User: The target is a DUF1508 domain-containing protein from Leptospira.

Target sequence: MDLDIGRYKNINYTLNIHQVEGGAMYWFVVERYNSKKIYYSRGEKKKGEIIRELKIECEEYIDGELLKKVNEKSKEV

Starting nanobody, numbered sequentially: QVKLEESGGGLVQAGGSLRLSCAASERLSGEYDMAWFRQAPGAEREFVAVISDDGGTTYYADSVKGRFTISRDNAKVTVYLQMNNLKREDTAVYFCAVFVYRVTGGRTTWRDYWGQGTQVTVSS

Structure prediction before any mutation:
């Protein structure tokens, strides 16, 4: 199930959830990097809190990848 | 149809160790994560551990961090759970799960497979 589709510093990403018995898994996918980060919740944190944390982690990941590609500073679409 | 078979459960004294295994009946196409859940009598099923399809990312429930280790063998489509320093509260039926997913155009679709469970009993 898709949670959100967003853009940060001209890089597209999605935030995702998969609910199962016993909890839910959350992750992000960043365009071109095909990255994934899994979070699990048993209900201790609210869904909104997890999504905010996931978005922060996603943006930090994007910042890290852009820093690695300094010589390729992209003005691409 | 894909079937998951857990093994390695049993009776163990507190402080002991046990290793669970779960094998898929056939190769899975696509990307998939493998996980362990458990359910104690009268309780809801709860997450224990998950390992990503490439093995590079693992997550653990707080109650098992430092004691349990999840690993996988992709050639055998098998997931393992090494359980150390077992406690009475670890007593449960342990279920293997495989979450097959596909990301297309920013959308994710899922297919979930569950094993039948293996009993782990920790005695004092």
């Amino acid at each position: 199930m898709d949670l959100d589709i967003g853009r940060y510093k001209n890089i597209n990403y999605t935030l995702n959830i998969h609910q199962v018995e016993g909890g839910a898994m959350y992750w992000f996918v960043v365009e071109r990097y095909n990255s994934k980060k899994i979070y699990y919740s048993r209900g201790e944190k609210k869904k909104g809190e997890i999504i905010r944390e996931l978005k922060i982690e996603c943006e930090e990941y994007i910042d890290g990848e852009l820093l690695k590609k300094v010589n390729e500073k992209s003005k691409e679409v | 149809q894909v079937k998951l078979e857990e093994s390695g459960g049993g009776l163990v004294q507190a402080g002991g160790s046990l290793r669970l295994s779960c094998a898929a009946s056939e190769r899975l196409s696509g990307e998939y994560d493998m996980a362990w859940f458990r359910q104690a009598p009268g309780a809801e099923r709860e997450f224990v551990a998950v390992i990503s399809d490439d093995g590079g990312t693992t997550y653990y429930a707080d109650s098992v961090k430092g004691r349990f280790t999840i690993s996988r063998d992709n050639a055998k489509v098998t997931v393992y759970l090494q359980m150390n320093n077992l406690k009475r509260e670890d007593t449960a039926v342990y279920f293997c799960a495989v979450f097959v997913y596909r990301v297309t155009g920013g959308r994710t679709t899922w297919r979930d497979y569950w094993g039948q469970g293996t009993q782990v009993t920790v005695s004092s």

All structures and binding outcomes here are computed, not measured.

In the binder's CDR2, S52 grazes target I38 and Y59 rests against target Y39. Is S52→R/Y59→F likely to hurt the interaction?

Model: Yes, it is predicted to hurt. The variant has no reliable pose, and the effects of the bulky arginine and the missing hydroxyl can't be separated. The starting design remains the current lead.

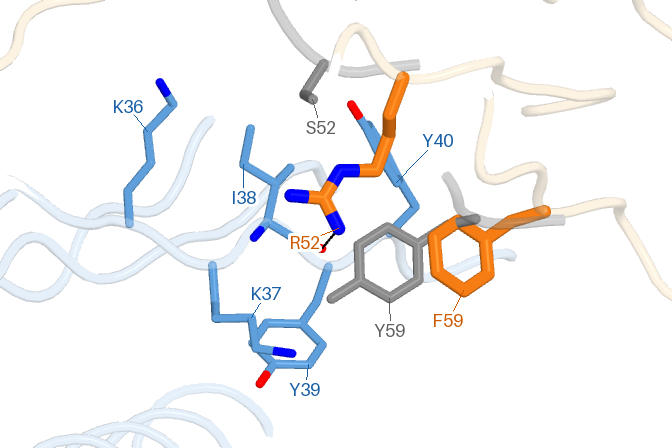
S52→R/Y59→F near target I38 and Y39, with old side chains gray, new ones orange and target residues blue. Here and below, any dashes link polar atoms that lie close in one sampled model; the discussion ignores those that don't recur across predictions.

User: Binder F99, in CDR3, lies against target H18, V20 and M25. Does F99→G cost any binding?

Model: Yes, predicted binding drops, and the binder's placement becomes uncertain. Glycine has no side chain, so it probably leaves this largely hydrophobic patch uncovered.

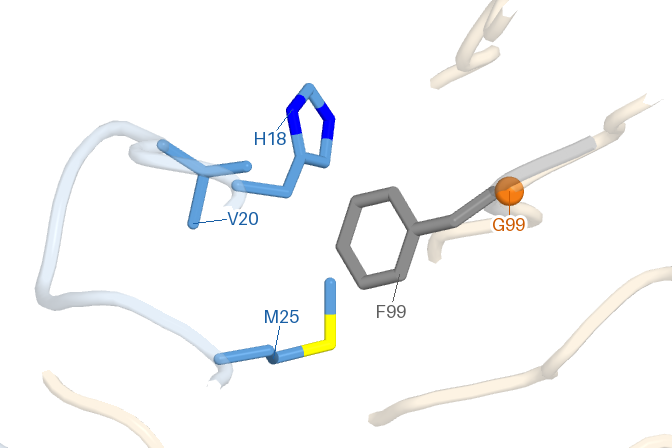
F99→G, laid onto the earlier design's pose, near target H18, V20 and M25.

User: Would Y59→S, at the contact with target Y39, bind less well than the current lead?

Model: Yes, less well in the prediction, with no dependable pose. Serine keeps a hydroxyl but lacks the ring, which suggests that aromatic contact matters here.

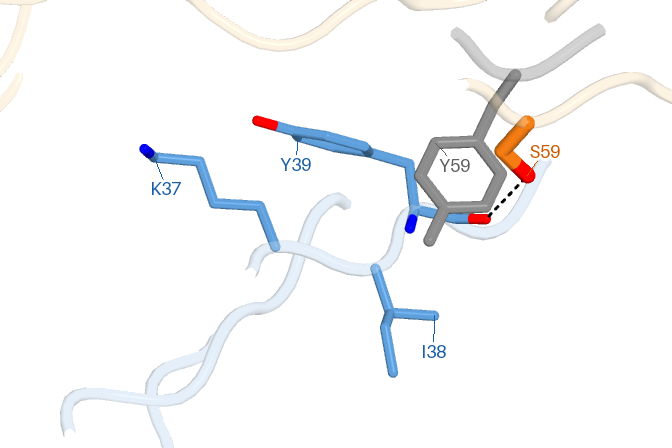
Y59→S beside target K37, I38 and Y39.

User: Besides Y59 on target Y39, the binder has Y101 in CDR3, leaning on target K36 and hydrogen-bonding to it. Will the target be bound less tightly after Y59→F/Y101→K?

Model: Yes, less tightly, according to the model, which finds no convincing pose. The new lysine might repel target K36, but neither mutation is tested alone.

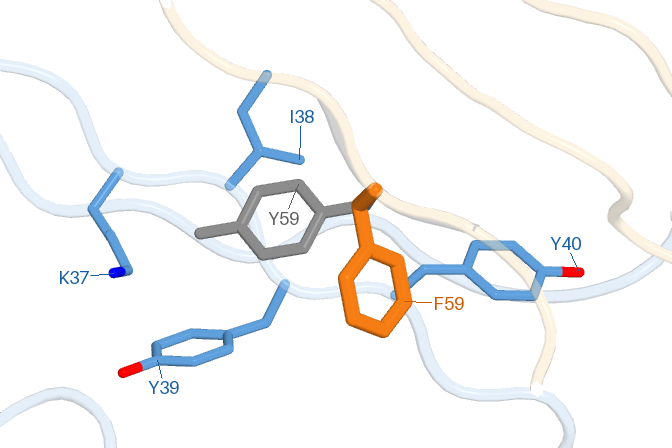
Y59→F, laid onto the earlier design's pose, near target Y39 and Y40.

User: True or false: F99→V, over target H18, V20 and M25, makes a weaker binder.

Model: True, it is predicted to be weaker, and its pose is unresolved. Valine is hydrophobic but probably too short to span the patch.

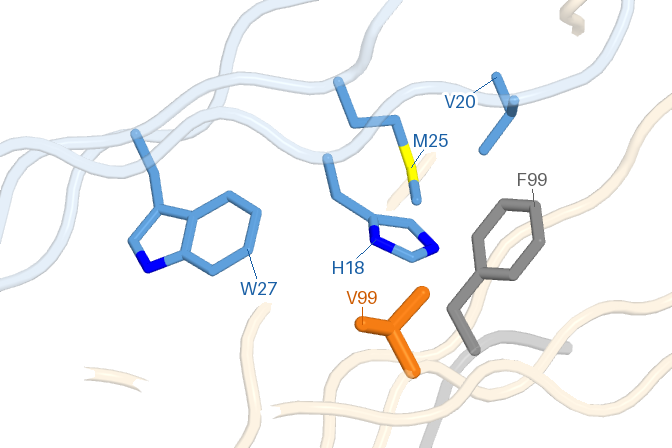
F99→V near target H18, V20 and M25.

User: Binder D33, in CDR1, forms a salt bridge with target K36. I need a binder at least as good as the current lead. Does D33→F clear that bar?

Model: Yes, and it is predicted to surpass it. The ring nestles against target M25, W27, K36 and I38, and burying that greasy surface probably outweighs the lost charge pair. Binder E31 takes over the bridge to K36, and binder V50 reaches target I38, although binder R45 loses its bridge to target E21. This variant becomes the current lead.

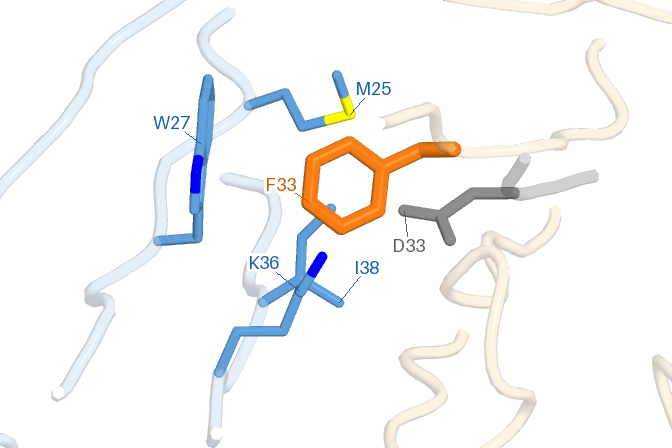
D33→F among target M25, W27, K36 and I38.

User: Binder Y101 now touches target W27 and hydrogen-bonds to target K36. Is Y101→T likely to hurt?

Model: No, the predicted interaction stays about the same. Threonine makes no lasting target contact, so the tyrosine's contacts seem dispensable. Meanwhile, binder E44 replaces E46 in pairing with target R42. The current lead keeps Y101.

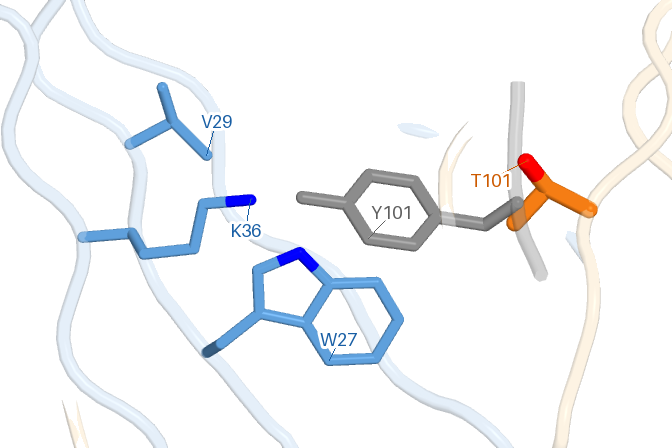
Y101→T near target W27, V29 and K36.

User: Binder F33 covers target M25, W27, K36 and I38, while R107 in CDR3 only brushes target L3. Does F33→M/R107→K cost anything?

Model: Yes, modelled binding declines. Methionine keeps the hydrophobic partners but misses K36, and the lysine still just brushes L3. Hydrogen bonds from binder T57 and Y101 disappear, as does the salt bridge to target R42. A flexible chain may fill the site less well than a ring, though R107→K could contribute.

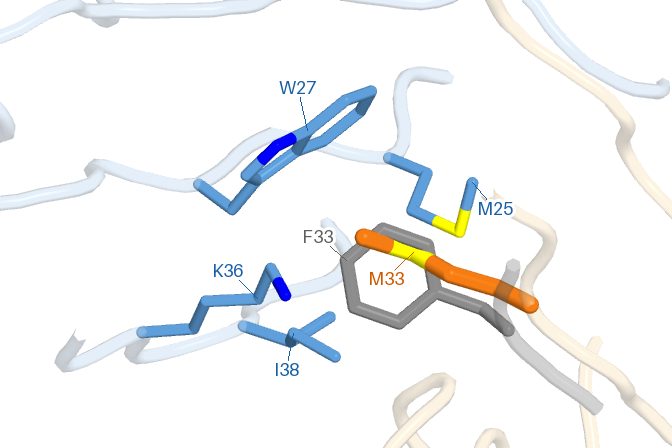
F33→M among target M25, W27, K36 and I38.

User: Would F99→W, at target H18, V20 and M25, bind less well than the current lead?

Model: Yes, it is expected to bind less well. Tryptophan touches the same residues, but its neighbors shift: binder F37 loses target Y40, binder W110 trades target M25 for M1, and binder V50 picks up M25. With smaller residues also faring worse, the site seems sized for phenylalanine.

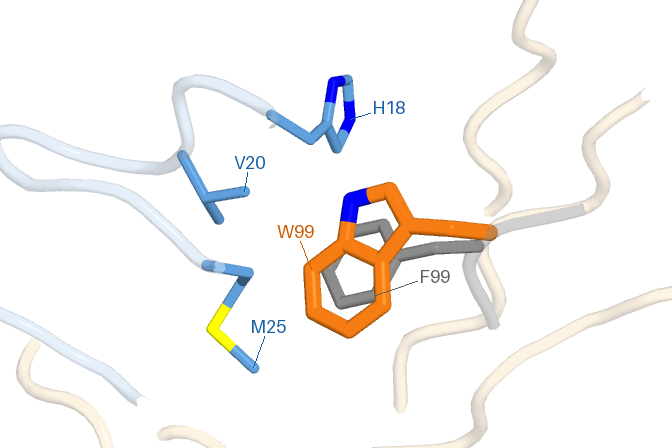
F99→W against target H18, V20 and M25.

User: Will the target be bound less tightly after F33→R, at target M25, W27, K36 and I38?

Model: Yes, far less tightly in the prediction, with no trustworthy pose. Arginine likely brings a positive charge onto hydrophobic surface and next to target K36.

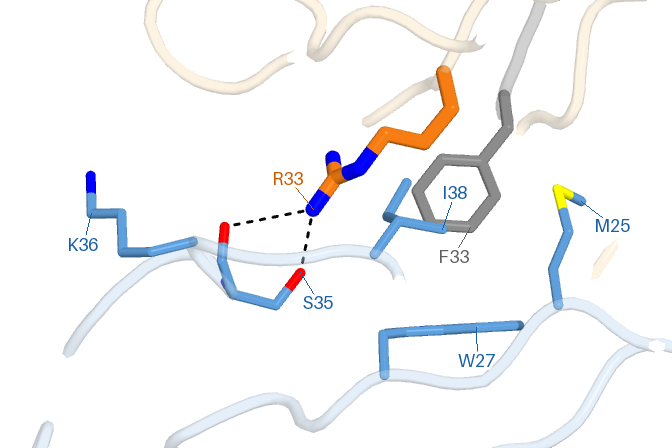
F33→R near target M25, W27, K36 and I38.

User: Binder W110, in CDR3, sits against target H18, M25 and W27. True or false: W110→E makes a weaker binder.

Model: False, it is predicted to be stronger. Glutamate touches target M1 and H18 and hydrogen-bonds to H18, while binder V50 gains contact with target M25. A polar partner may suit the histidine better than a bulky ring does. The mutation joins D33→F in the current lead.

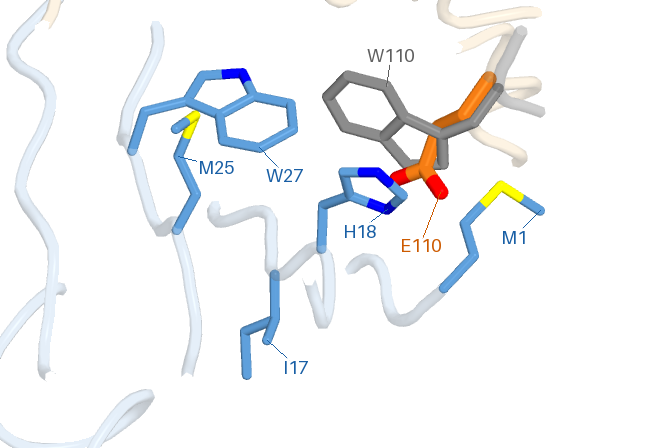
W110→E near target M1, H18, M25 and W27.

User: Binder E110 has those contacts with target M1 and H18, and G106 in CDR3 skims target L3. Does G106→I/E110→I at least match the current lead?

Model: No, its predicted binding falls far short. Binder I106 reaches target I5, and I110 touches target H18 and W27 without the hydrogen bond. Binder F33 and T57 both lose target K36. The missing bond or a loop stiffened by losing glycine could be responsible.

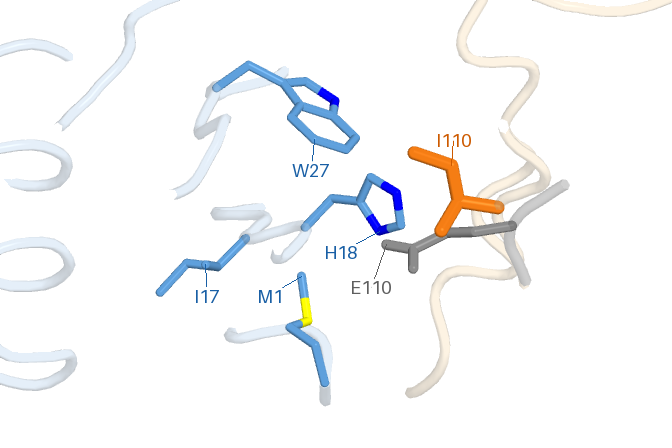
E110→I near target M1, H18 and W27.

User: Binder T57, in CDR2, contacts target K36 and K37, and T108, in CDR3, contacts target M1. Is T57→S/T108→R likely to hurt?

Model: No, it is predicted to help. Serine stays against target K37 and hydrogen-bonds to the backbone of I38. Arginine stretches across target L3, N16 and W27 and bonds to the backbone of I17. Anchoring to these strands may explain the gain, though neither mutation can be credited alone. Both enter the current lead.

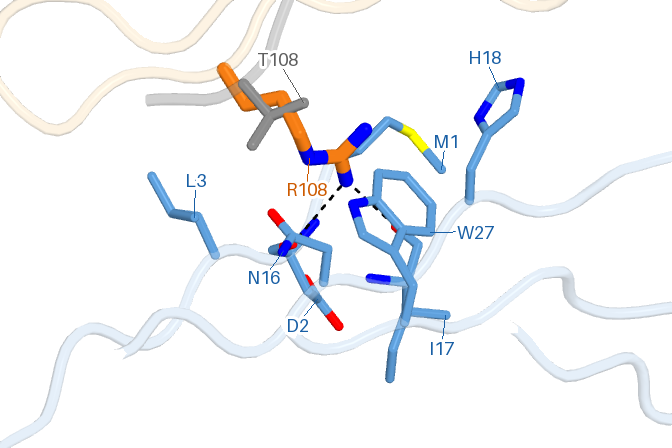
T108→R near target L3, N16, I17 and W27.

User: Binder S57 holds target K37 and the I38 backbone, and binder Y101 rests on target W27. Does S57→R/Y101→K cost any binding?

Model: Yes, the predicted loss is large, and no credible pose emerges. Both mutations add positive charge near target K36 and K37, so repulsion is plausible, as is crowding at position 57.

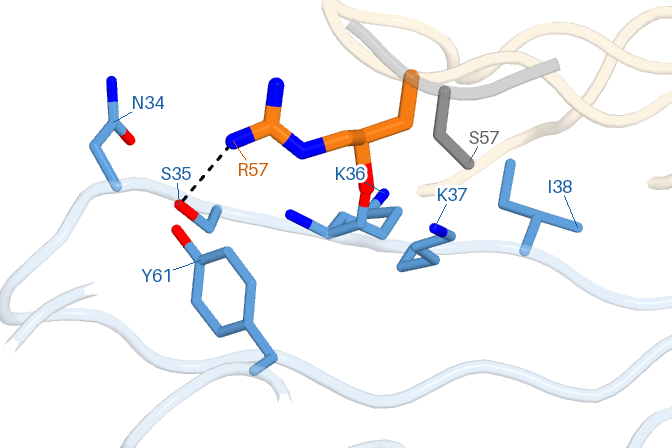
S57→R near target K36, K37 and I38.

User: Binder D54, in CDR2, is in faint contact with target N34. Would changing it along with Y101 on target W27, as D54→S/Y101→E, bind less well than the current lead?

Model: Yes, much less well in the model. Serine makes no consistent contact, and glutamate hardly reaches W27. Binder R108 loses target W27 and its bond to I17, and binder V103 leaves target L3. Since threonine is tolerated at 101 in an earlier lead, the new charge may unsettle CDR3 more than the missing ring does, but D54→S could also matter.

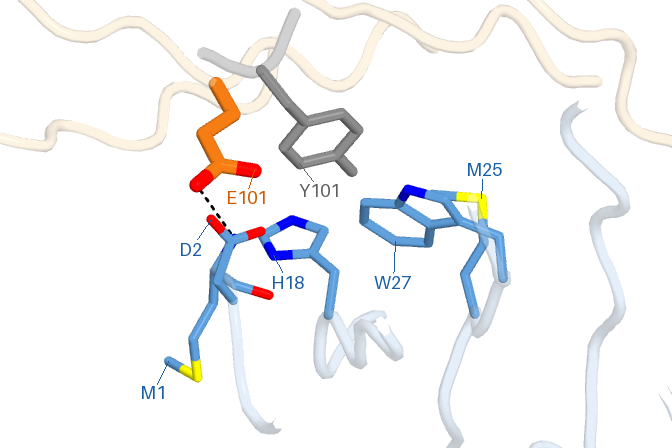
Y101→E near target H18, M25 and W27.

User: Binder R108 spans target L3, N16 and W27 and bonds to the I17 backbone. Will the target be bound less tightly after R108→Y?

Model: No, about equally tightly in the prediction. Tyrosine settles on target M1 and L3, and binder V103 loses L3. A new hydrogen bond from binder E110 to the M1 backbone may offset the one lost to I17. The current lead keeps R108.

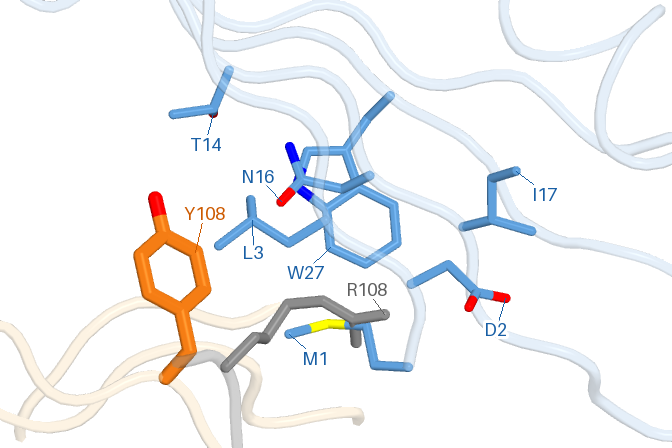
R108→Y near target M1, L3, N16, I17 and W27.

User: Which design is best overall?

Model: The one carrying D33→F/T57→S/T108→R/W110→E. It is predicted to bind far better than the start, with moderate confidence in its interface.

Final sequence: QVKLEESGGGLVQAGGSLRLSCAASERLSGEYFMAWFRQAPGAEREFVAVISDDGGSTYYADSVKGRFTISRDNAKVTVYLQMNNLKREDTAVYFCAVFVYRVTGGRRTERDYWGQGTQVTVSS

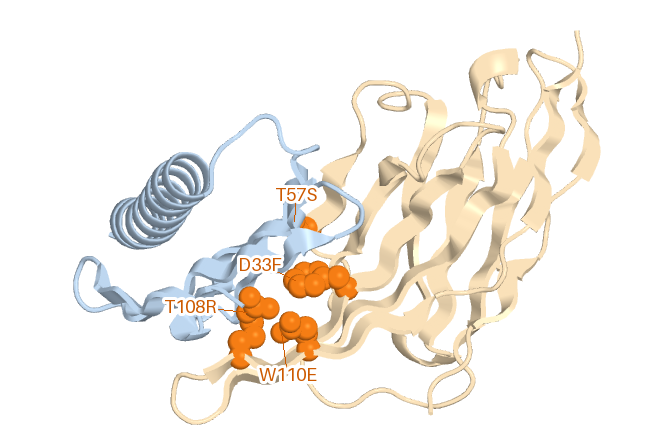
The final complex, with the target pale blue, the binder pale orange and side chains that differ from the start as orange spheres.

User: What does this target want from a binder?

Model: The predictions favor aromatic cover for its hydrophobic strands: phenylalanine at binder 33 over target M25, W27 and I38, phenylalanine at 99 over target V20 and M25, and tyrosine at 59 against target Y39 and Y40. Framework residues F37, F47 and W114, never varied, extend that cover across target V20, E21 and Y40.

Around this core, they favor glutamate at binder 110 beside target H18, and serine at 57 paired with a large residue at 108, either arginine or tyrosine. Position 101 appears to need no ring.

They disfavor shrinking 59, resizing 99 in either direction and placing arginine at 33. Charges at 101, arginine at 52 or 57, and isoleucines at 106 and 110 also look best avoided, though that evidence comes only from combined mutations.